User: The target is a lipocalin-like protein from Actinomycetes, and the binder is a nanobody.

Target sequence: MSDSHPVLGIWEVTAQDTPFAHHVMVFRPDGTAVQSNPDRGIRVSSDSNGRGIWRADGDRVAGAFLEYVVDRTDPALVNKGVIGFEFEVIGDRLEGSATVRFYDLAGELLRGPSTSRLTGIRFIG

Starting nanobody: EVQLVESGGGLVQPGGSLTLSCAASGFTFSDDIMAWYRQAPGKKRELVAYILTDGSTNYMKSVKGRFTISRDNAKNSVYLQMNSLRAEDTAVYYCAAFYGGSFTGYWGQGTLVTVSS

A model of the two together, with the target as the first chain:
Amino acid sequence: MSDSHPVLGIWEVTAQDTPFAHHVMVFRPDGTAVQSNPDRGIRVSSDSNGRGIWRADGDRVAGAFLEYVVDRTDPALVNKGVIGFEFEVIGDRLEGSATVRFYDLAGELLRGPSTSRLTGIRFIG
Amino acid sequence: EVQLVESGGGLVQPGGSLTLSCAASGFTFSDDIMAWYRQAPGKKRELVAYILTDGSTNYMKSVKGRFTISRDNAKNSVYLQMNSLRAEDTAVYYCAAFYGGSFTGYWGQGTLVTVSS
């Protein structure tokens, strides 16, 4: 199916000022999105891949990814991460920001908000 | 309230040494990756070194072998030992804390290091 919105497809995304800056984001026609976190398996916790939603107004794209952060030794220690994003698509580039909050499973805010700048380049192979 | 407070900056001669310290409060320090960044006048802020929760470390190429990052979880502190300092190391040094693999973190206010030739 031919796609109409320029955000559709695969993006190499870089978050400014973070030691694990490089992410892959995929935006699909049904309004869903997928994000991969870099994870070396050496942290005290494990982050699930982000699953999310997006909407657009012209070249502006906004949405959020959901992930779970699970302690590697105690699977009952689980927190929920919500990564809100907002960016503009400019040709084969994107530019914007992400804001992250973490909650316990009861919905109490544990950490954040924290915001970082995002840039991205369309992956074309 | 989250705070990261850097100290130990100052004026030093080329070839000299300084130890930067960062005291953290208001969050679970042992769960975070800790990092030092620096920003020289007119340049973008750049990652200098980071230390993971398991103690493993990484350094930018130009400081590897001269700088050492360390942490003391009992004191909620991270350190940067800077040896063999050069004029190009002159910058404001920032402490940063990152939870998990998230995009963003907490930041300190910075401490100035000046290496005068």
């Amino acid at each position: 199916m031919s796609d109409s919105h320029p955000v559709l497809g695969i993006w190499e995304v870089t978050a400014q000022d973070t030691p694990f800056a490089h992410h892959v984001m995929v935006f699909r026609p049904d309004g869903t999105a997928v994000q991969s976190n870099p994870d070396r398996g050496i942290r005290v916790s494990s982050d699930s891949n982000g699953r999310g939603i997006w909407r657009a107004d012209g070249d502006r794209v906004a949405g959020a990814f959901l992930e779970y952060v699970v302690d590697r030794t105690d699977p009952a220690l689980v927190n929920k991460g919500v990564i809100g994003f907002e960016f503009e698509v400019i040709g084969d580039r994107l530019e914007g920001s992400a804001t992250v909050r973490f909650y316990d499973l009861a919905g109490e805010l544990l950490r954040g908000p924290s915001t970082s700048r995002l840039t991205g380049i369309r992956f074309i192979g | 309230e989250v705070q990261l407070v850097e100290s130990g900056g100052g004026l030093v001669q080329p070839g000299g040494s300084l130890t930067l310290s960062c005291a953290a409060s208001g969050f679970t320090f042992s769960d975070d990756i800790m990092a030092w960044y620096r920003q020289a006048p007119g340049k973008k802020r750049e990652l200098v070194a980071y230390i993971l929760t398991d103690g493993s470390t990484n350094y930018m190429k130009s400081v590897k072998g001269r700088f050492t990052i360390s942490r003391d979880n009992a004191k909620n502190s991270v350190y940067l030992q800077m040896n063999s300092l050069r004029a190009e190391d002159t910058a404001v040094y920032y402490c940063a804390a990152f939870y998990g693999g998230s995009f963003t973190g907490y930041w300190g206010q910075g401490t100035l290091v000046t290496v005068s030739s």

What is the site like?

Expert: All structures and binding effects here are computed, not measured. Numbering runs sequentially along each chain, without an antibody scheme.

The target's strands form a largely hydrophobic pocket, including Ala15, Ile83, Ala98 and Val100 alongside polar His23 and Gln35. The binder's CDR3 loop places Phe103 there. Around it, the target's Asp17 to Phe20 loop meets binder Phe98, Tyr50 and framework residues, while target Arg111 meets binder Asp32, Tyr99 and Tyr106.

User: Each trial mutates the best design so far, the parent sequence. Does S56D with Y99F make it a weaker binder?

Expert: Not weaker, just about equivalent in the prediction. Binder Phe99 loses tyrosine's hydrogen bond to target Asn79 but still lies against Val69, Phe102 and Arg111, suggesting the ring matters more than the hydroxyl. In CDR2, Ser56 has no consistent contact and Asp56 only grazes target Arg43. Neither mutation is retained.

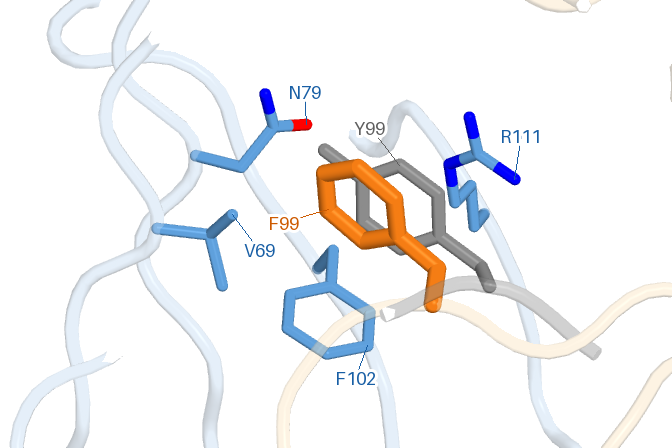
Y99F, with the old side chain gray, the new one orange, and target Val69, Asn79, Phe102 and Arg111 blue. Dashes in these pictures mark polar contacts in a single prediction; the text follows the consensus of the predictions, so the two can differ.

User: Categorise T104R: affinity-enhancing, affinity-reducing or affinity-neutral.

Expert: Predicted to be affinity-reducing. Thr104 in CDR3 rests along the target strand from Ser114 to Ser116. The arginine variant cannot be placed reliably, so contacts don't explain the loss, though a long, charged side chain may be awkward near target Arg111. The parent sequence stays.

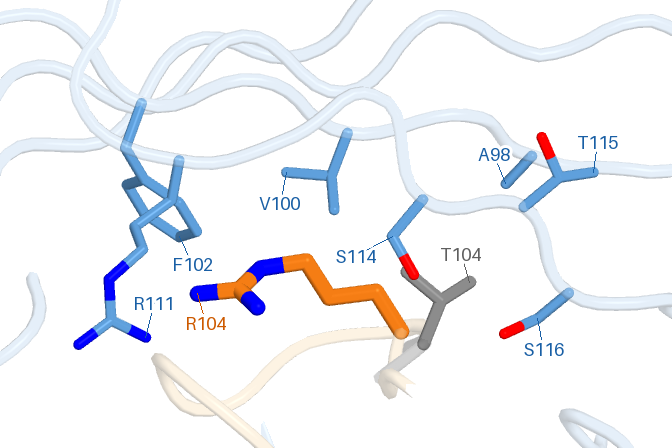
T104R beside target Arg111, Ser114, Thr115 and Ser116.

User: Say we put T104N there instead. Gain, loss or no real change?

Expert: No real change is expected. Binder Asn104 leaves threonine's contacts along that strand and leans on target Val100 and Phe102, apparently an even exchange. It is not carried forward.

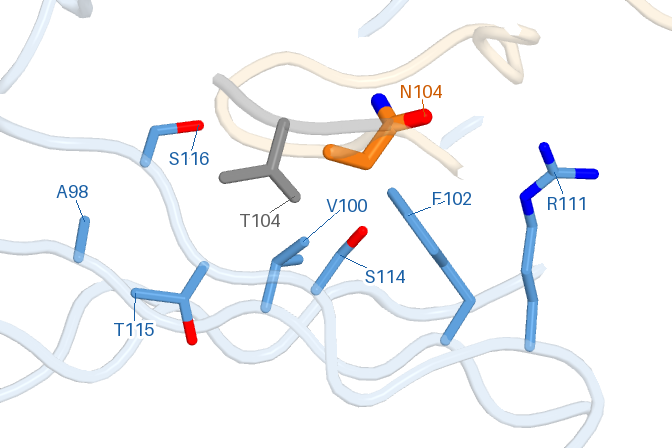
T104N among target Val100, Phe102 and Ser114 to Ser116.

User: Is the variant with F98I and Y99G predicted to bind more strongly?

Expert: No, it is predicted to bind more weakly, and is dropped. In the parent sequence, Phe98 covers target Asp17, Thr18 and Pro19, while Tyr99 reaches target Val69, Phe102 and Arg111. The variant has no dependable pose. Removing both CDR3 rings probably sacrifices packing, but this trial cannot apportion the loss.

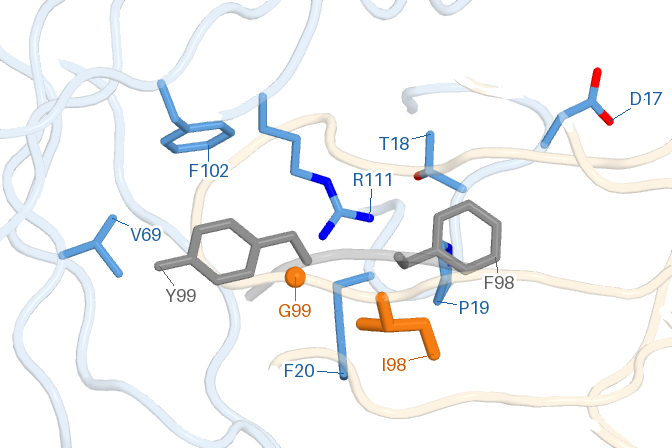
F98I and Y99G with target Asp17 to Phe20, Val69, Phe102 and Arg111.

User: D54V with Y106K: keep or toss, binding-wise?

Expert: Toss; predicted binding worsens. Asp54 in CDR2 only brushes target Ile42, whereas Tyr106 in CDR3 lies against target Arg111. Lysine would bring a positive charge near that arginine, a plausible penalty, but the new contacts are uncertain and neither mutation is isolated.

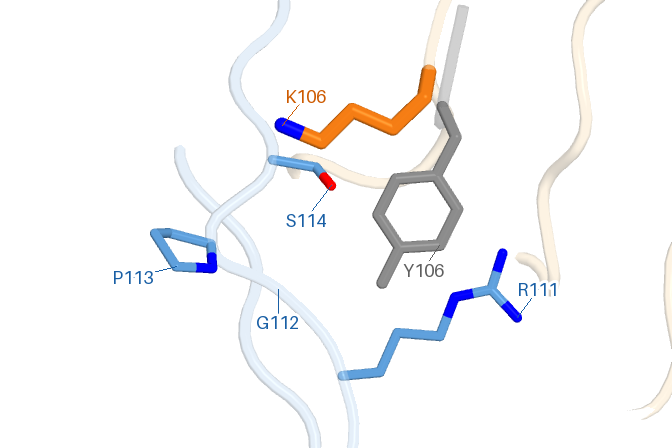
Y106K laid onto the parent sequence's pose, near target Arg111 to Ser114.

User: Suppose F98R were introduced. What would happen to binding?

Expert: It would probably weaken, according to the prediction, so Phe98 stays. Arginine might seem a partner for target Asp17, but no trustworthy arrangement emerges to support that pairing. A flat ring may simply suit the surface of target Thr18 and Pro19 better.

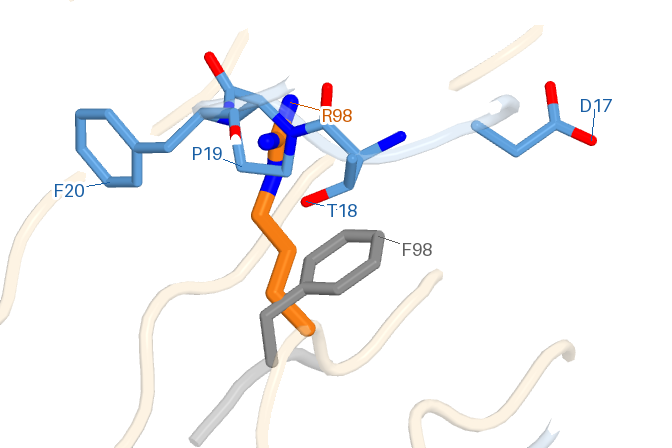
F98R overlaid on the parent sequence's pose, beside target Asp17 to Phe20.

User: Might T53Q together with F98W make this a weaker binder?

Expert: Not weaker, just comparable as modelled. Binder Trp98 shifts from phenylalanine's contacts with target Asp17, Thr18 and Pro19 to Pro19 and Phe20, which suggests this loop accepts another aromatic ring. In CDR2, Gln53 touches target Val44 as threonine does. The parent sequence is unchanged.

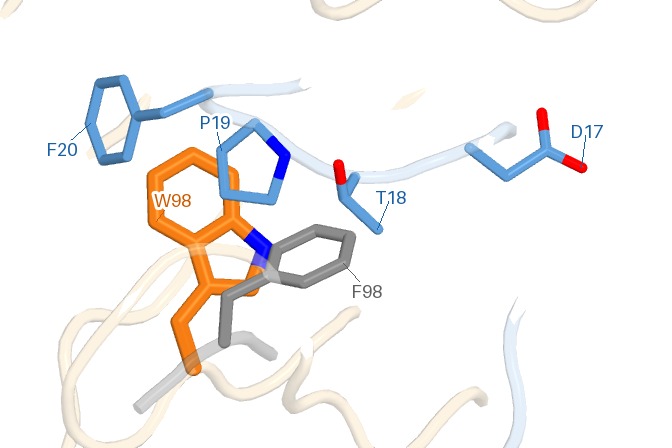
F98W against target Asp17, Thr18, Pro19 and Phe20.

User: How would you categorise the effect of D32E plus Y106L on affinity?

Expert: Affinity-reducing, by prediction, so the pair is discarded. Both original residues engage target Arg111: Asp32 in CDR1 through a salt bridge, Tyr106 through packing. Leucine lacks an aromatic face for arginine to lie on, but without a reliable pose, this trial alone leaves the cause open.

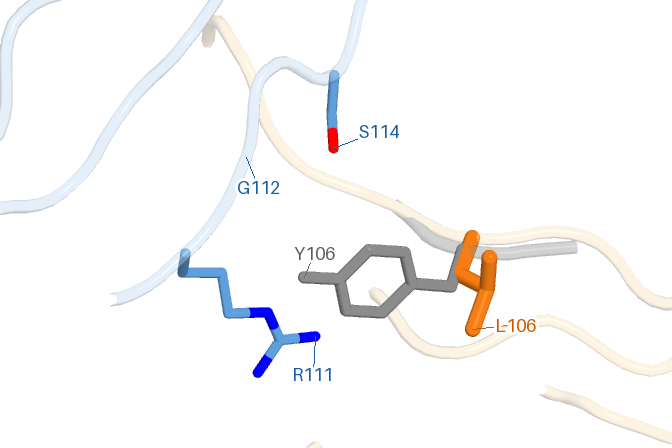
Y106L placed on the parent sequence's pose, near target Arg111, Gly112 and Ser114.

User: Say we engineered in D32W and F98A. Gain, loss or no real change?

Expert: A predicted loss, and neither is kept. Binder Trp32 cannot reproduce the salt bridge to target Arg111, and binder Ala98 offers little to cover target Asp17 to Pro19. Either could be responsible, and the variant's placement is unresolved.

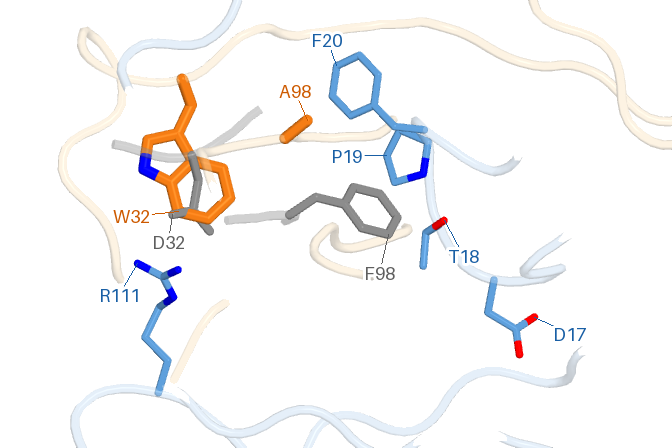
F98A and D32W with target Asp17 to Phe20 and Arg111.

User: Is Y106N alone predicted to bind more strongly?

Expert: No, its computed binding is weaker, so Tyr106 remains. The new contacts are unclear, but this trial isolates the position. Since the lysine and leucine variants also fare worse, tyrosine's ring against target Arg111 seems worth preserving.

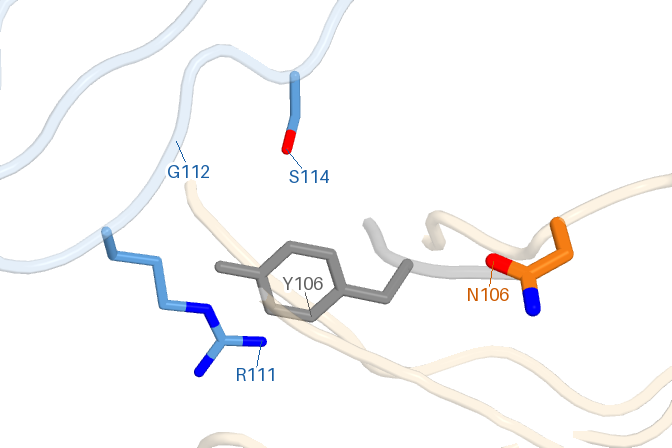
Y106N superimposed on the parent sequence's pose, by target Arg111, Gly112 and Ser114.

User: T104F: keep or toss?

Expert: Either; predicted binding is about the same, so the parent sequence stands. Binder Phe104 keeps contact with target Ser114 and trades Thr115 and Ser116 for Val100, Phe102, Arg111 and Gly112. Binder Tyr106 gains a hydrogen bond to target Gly112's backbone but stops packing against Arg111, so gains and losses may cancel.

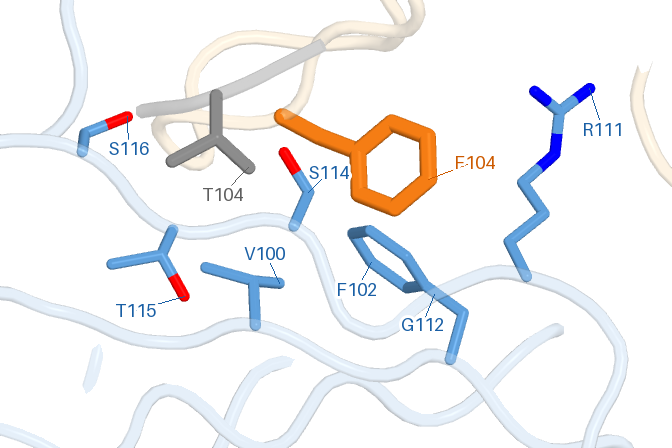
T104F among target Val100, Phe102, Arg111, Gly112 and Ser114.

User: Suppose D32E were introduced by itself. What would happen?

Expert: Probably little change in predicted binding, and it isn't adopted. Binder Glu32 preserves the salt bridge to target Arg111 and adds some packing against it. Either acid seems to serve, which points to Y106L as the likelier problem in the earlier pair.

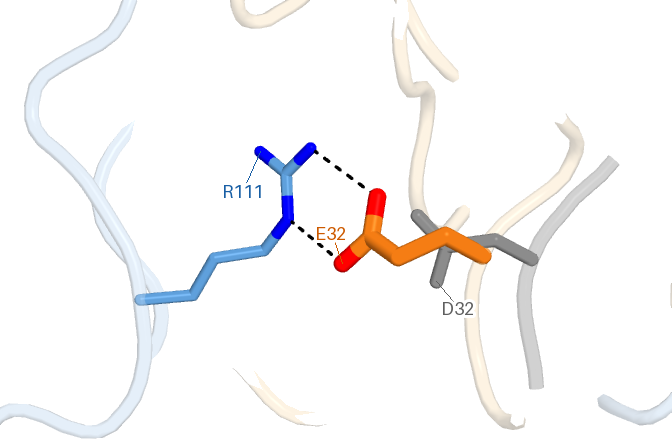
D32E beside target Arg111.

User: I wonder whether L52W makes the binder weaker.

Expert: Not weaker; it is modelled as equivalent. In CDR2, Leu52 touches target Ile42, whereas Trp52 reaches target Phe20 and Arg40 instead. The larger side chain relocates the contact without evident benefit, so Leu52 stays.

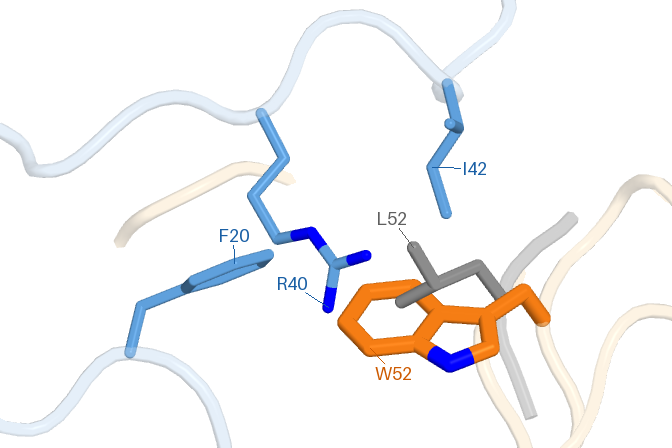
L52W with target Phe20, Arg40 and Ile42.

User: Categorise T104G: enhancing, reducing or neutral for affinity?

Expert: Affinity-enhancing, by a large predicted margin. Threonine's packing along target Ser114 to Ser116 gives way to a hydrogen bond from the binder's Gly104 backbone to Ser116. Its neighbours adjust too: binder Gly101 exchanges its bond to target Asp47 for a backbone-to-backbone bond with Phe20, the backbone of binder Ser102 bonds to target His23, and binder Tyr106 bonds to target Gly112's backbone.

Glycine's small size and flexibility plausibly let CDR3 settle in a way that threonine, arginine, asparagine and phenylalanine do not. This variant becomes the parent sequence.

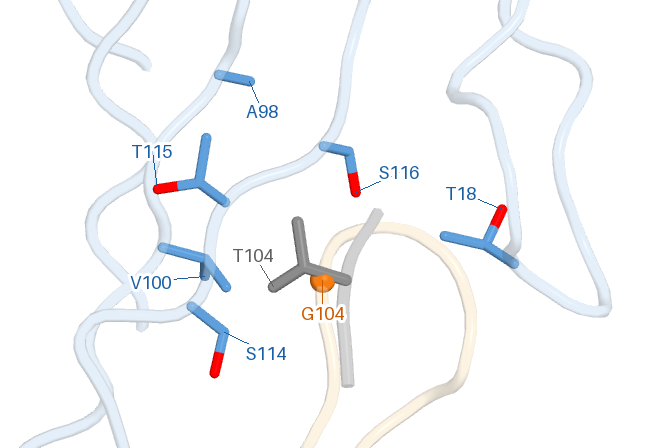
T104G near target Thr18, Val100 and Ser114 to Ser116.

User: Say we added D31R and F103Y. Gain, loss or no real change?

Expert: A predicted gain. In CDR1, Asp31 hardly reaches target Val44, whereas Arg31 forms salt bridges with target Asp71 and Asp74 and rests on Leu77. Binder Tyr103 stays in the pocket, losing phenylalanine's packing with target Met25 and Leu118 but hydrogen bonding to His23 and Gln35.

One mutation complements an acidic patch and the other supplies a partner for the pocket's polar residues, though their contributions cannot be separated. Both join the parent sequence.

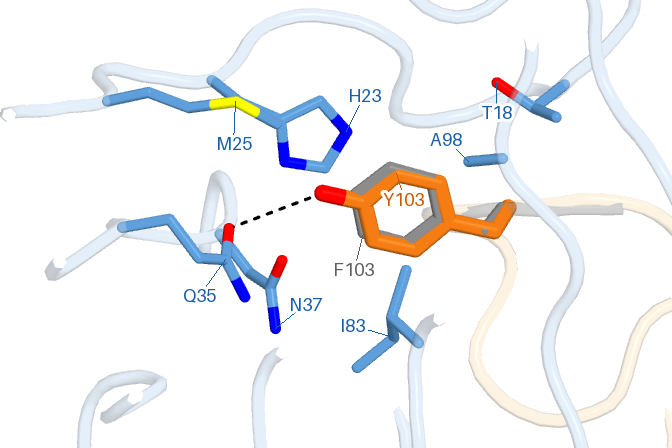
F103Y among target His23, Met25, Gln35, Ile83 and Ala98.

User: Is the variant with F27Y and G105F predicted to bind more strongly?

Expert: No, far more weakly in the prediction, and both are rejected. In CDR1, Tyr27 turns a glancing contact with target Arg111 into packing. In CDR3, Gly105 only skims target Ser114, while Phe105 bonds to it through the backbone and presses on Thr18.

Elsewhere, binder Arg45 loses its salt bridge to target Asp17, binder Phe98 loses contact with that same aspartate, and binder Tyr50 leaves target Phe20. Bulk at 105 may disturb the fit against this loop, although F27Y could contribute.

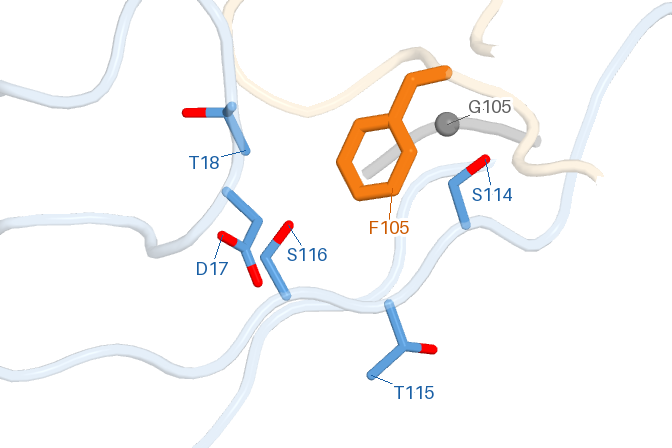
G105F with target Asp17, Thr18 and Ser114 to Ser116.

User: G104H: keep or toss, binding-wise?

Expert: Toss; predicted binding worsens greatly. Binder His104 touches target Val100, Phe102, Arg111 and Ser114, but glycine's backbone bond to Ser116 disappears. So do the bonds from binder Gly101 to target Phe20 and from binder Ser102 to target His23. Other hydrogen bonds form, apparently without compensating. This fits the idea that a side chain here changes how CDR3 sits.

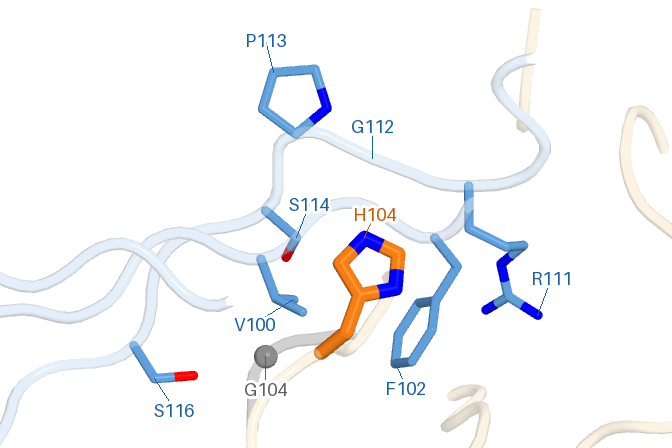
G104H beside target Val100, Phe102, Arg111, Ser114 and Ser116.

User: Which design is best overall?

Expert: The one carrying D31R, F103Y and T104G. It is predicted to bind far better than the start, with moderate confidence in its modelled interface.

Final sequence: EVQLVESGGGLVQPGGSLTLSCAASGFTFSRDIMAWYRQAPGKKRELVAYILTDGSTNYMKSVKGRFTISRDNAKNSVYLQMNSLRAEDTAVYYCAAFYGGSYGGYWGQGTLVTVSS

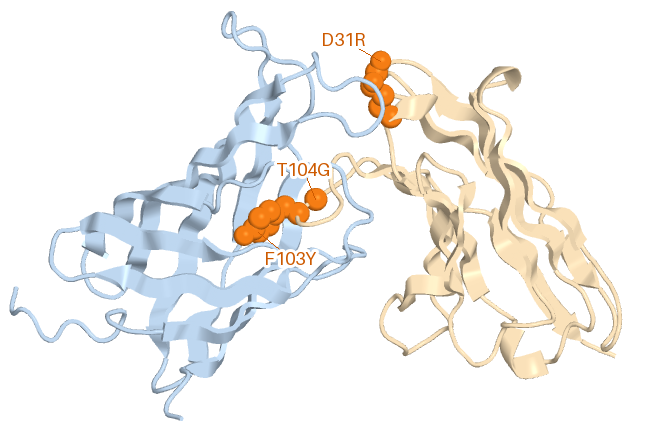
The whole final complex, target pale blue and binder pale orange, with the side chains changed by D31R, F103Y and T104G as orange spheres.

User: What does this target want from a binder?

Expert: The predictions favor a CDR3 with an aromatic residue at 103 in the pocket, followed by glycine at 104, the clearest single improvement. Tyr103, bonding to target His23 and Gln35, is favored jointly with binder Arg31, which faces target Asp71 and Asp74.

Around the pocket, they favor an aromatic ring at binder 98 against the target's Asp17 to Phe20 loop, supported by binder Tyr37, Arg45, Tyr50 and Trp107. Target Arg111 appears best served by an acid at binder 32, a ring at 99 and tyrosine at 106.

They argue against replacing Gly104 or Tyr106, removing the ring at 98 and, less certainly, adding bulk at 105. Larger side chains at 52 and 53 show no predicted advantage. Here, close backbone fit and well-matched polar partners appear to matter more than extra bulk.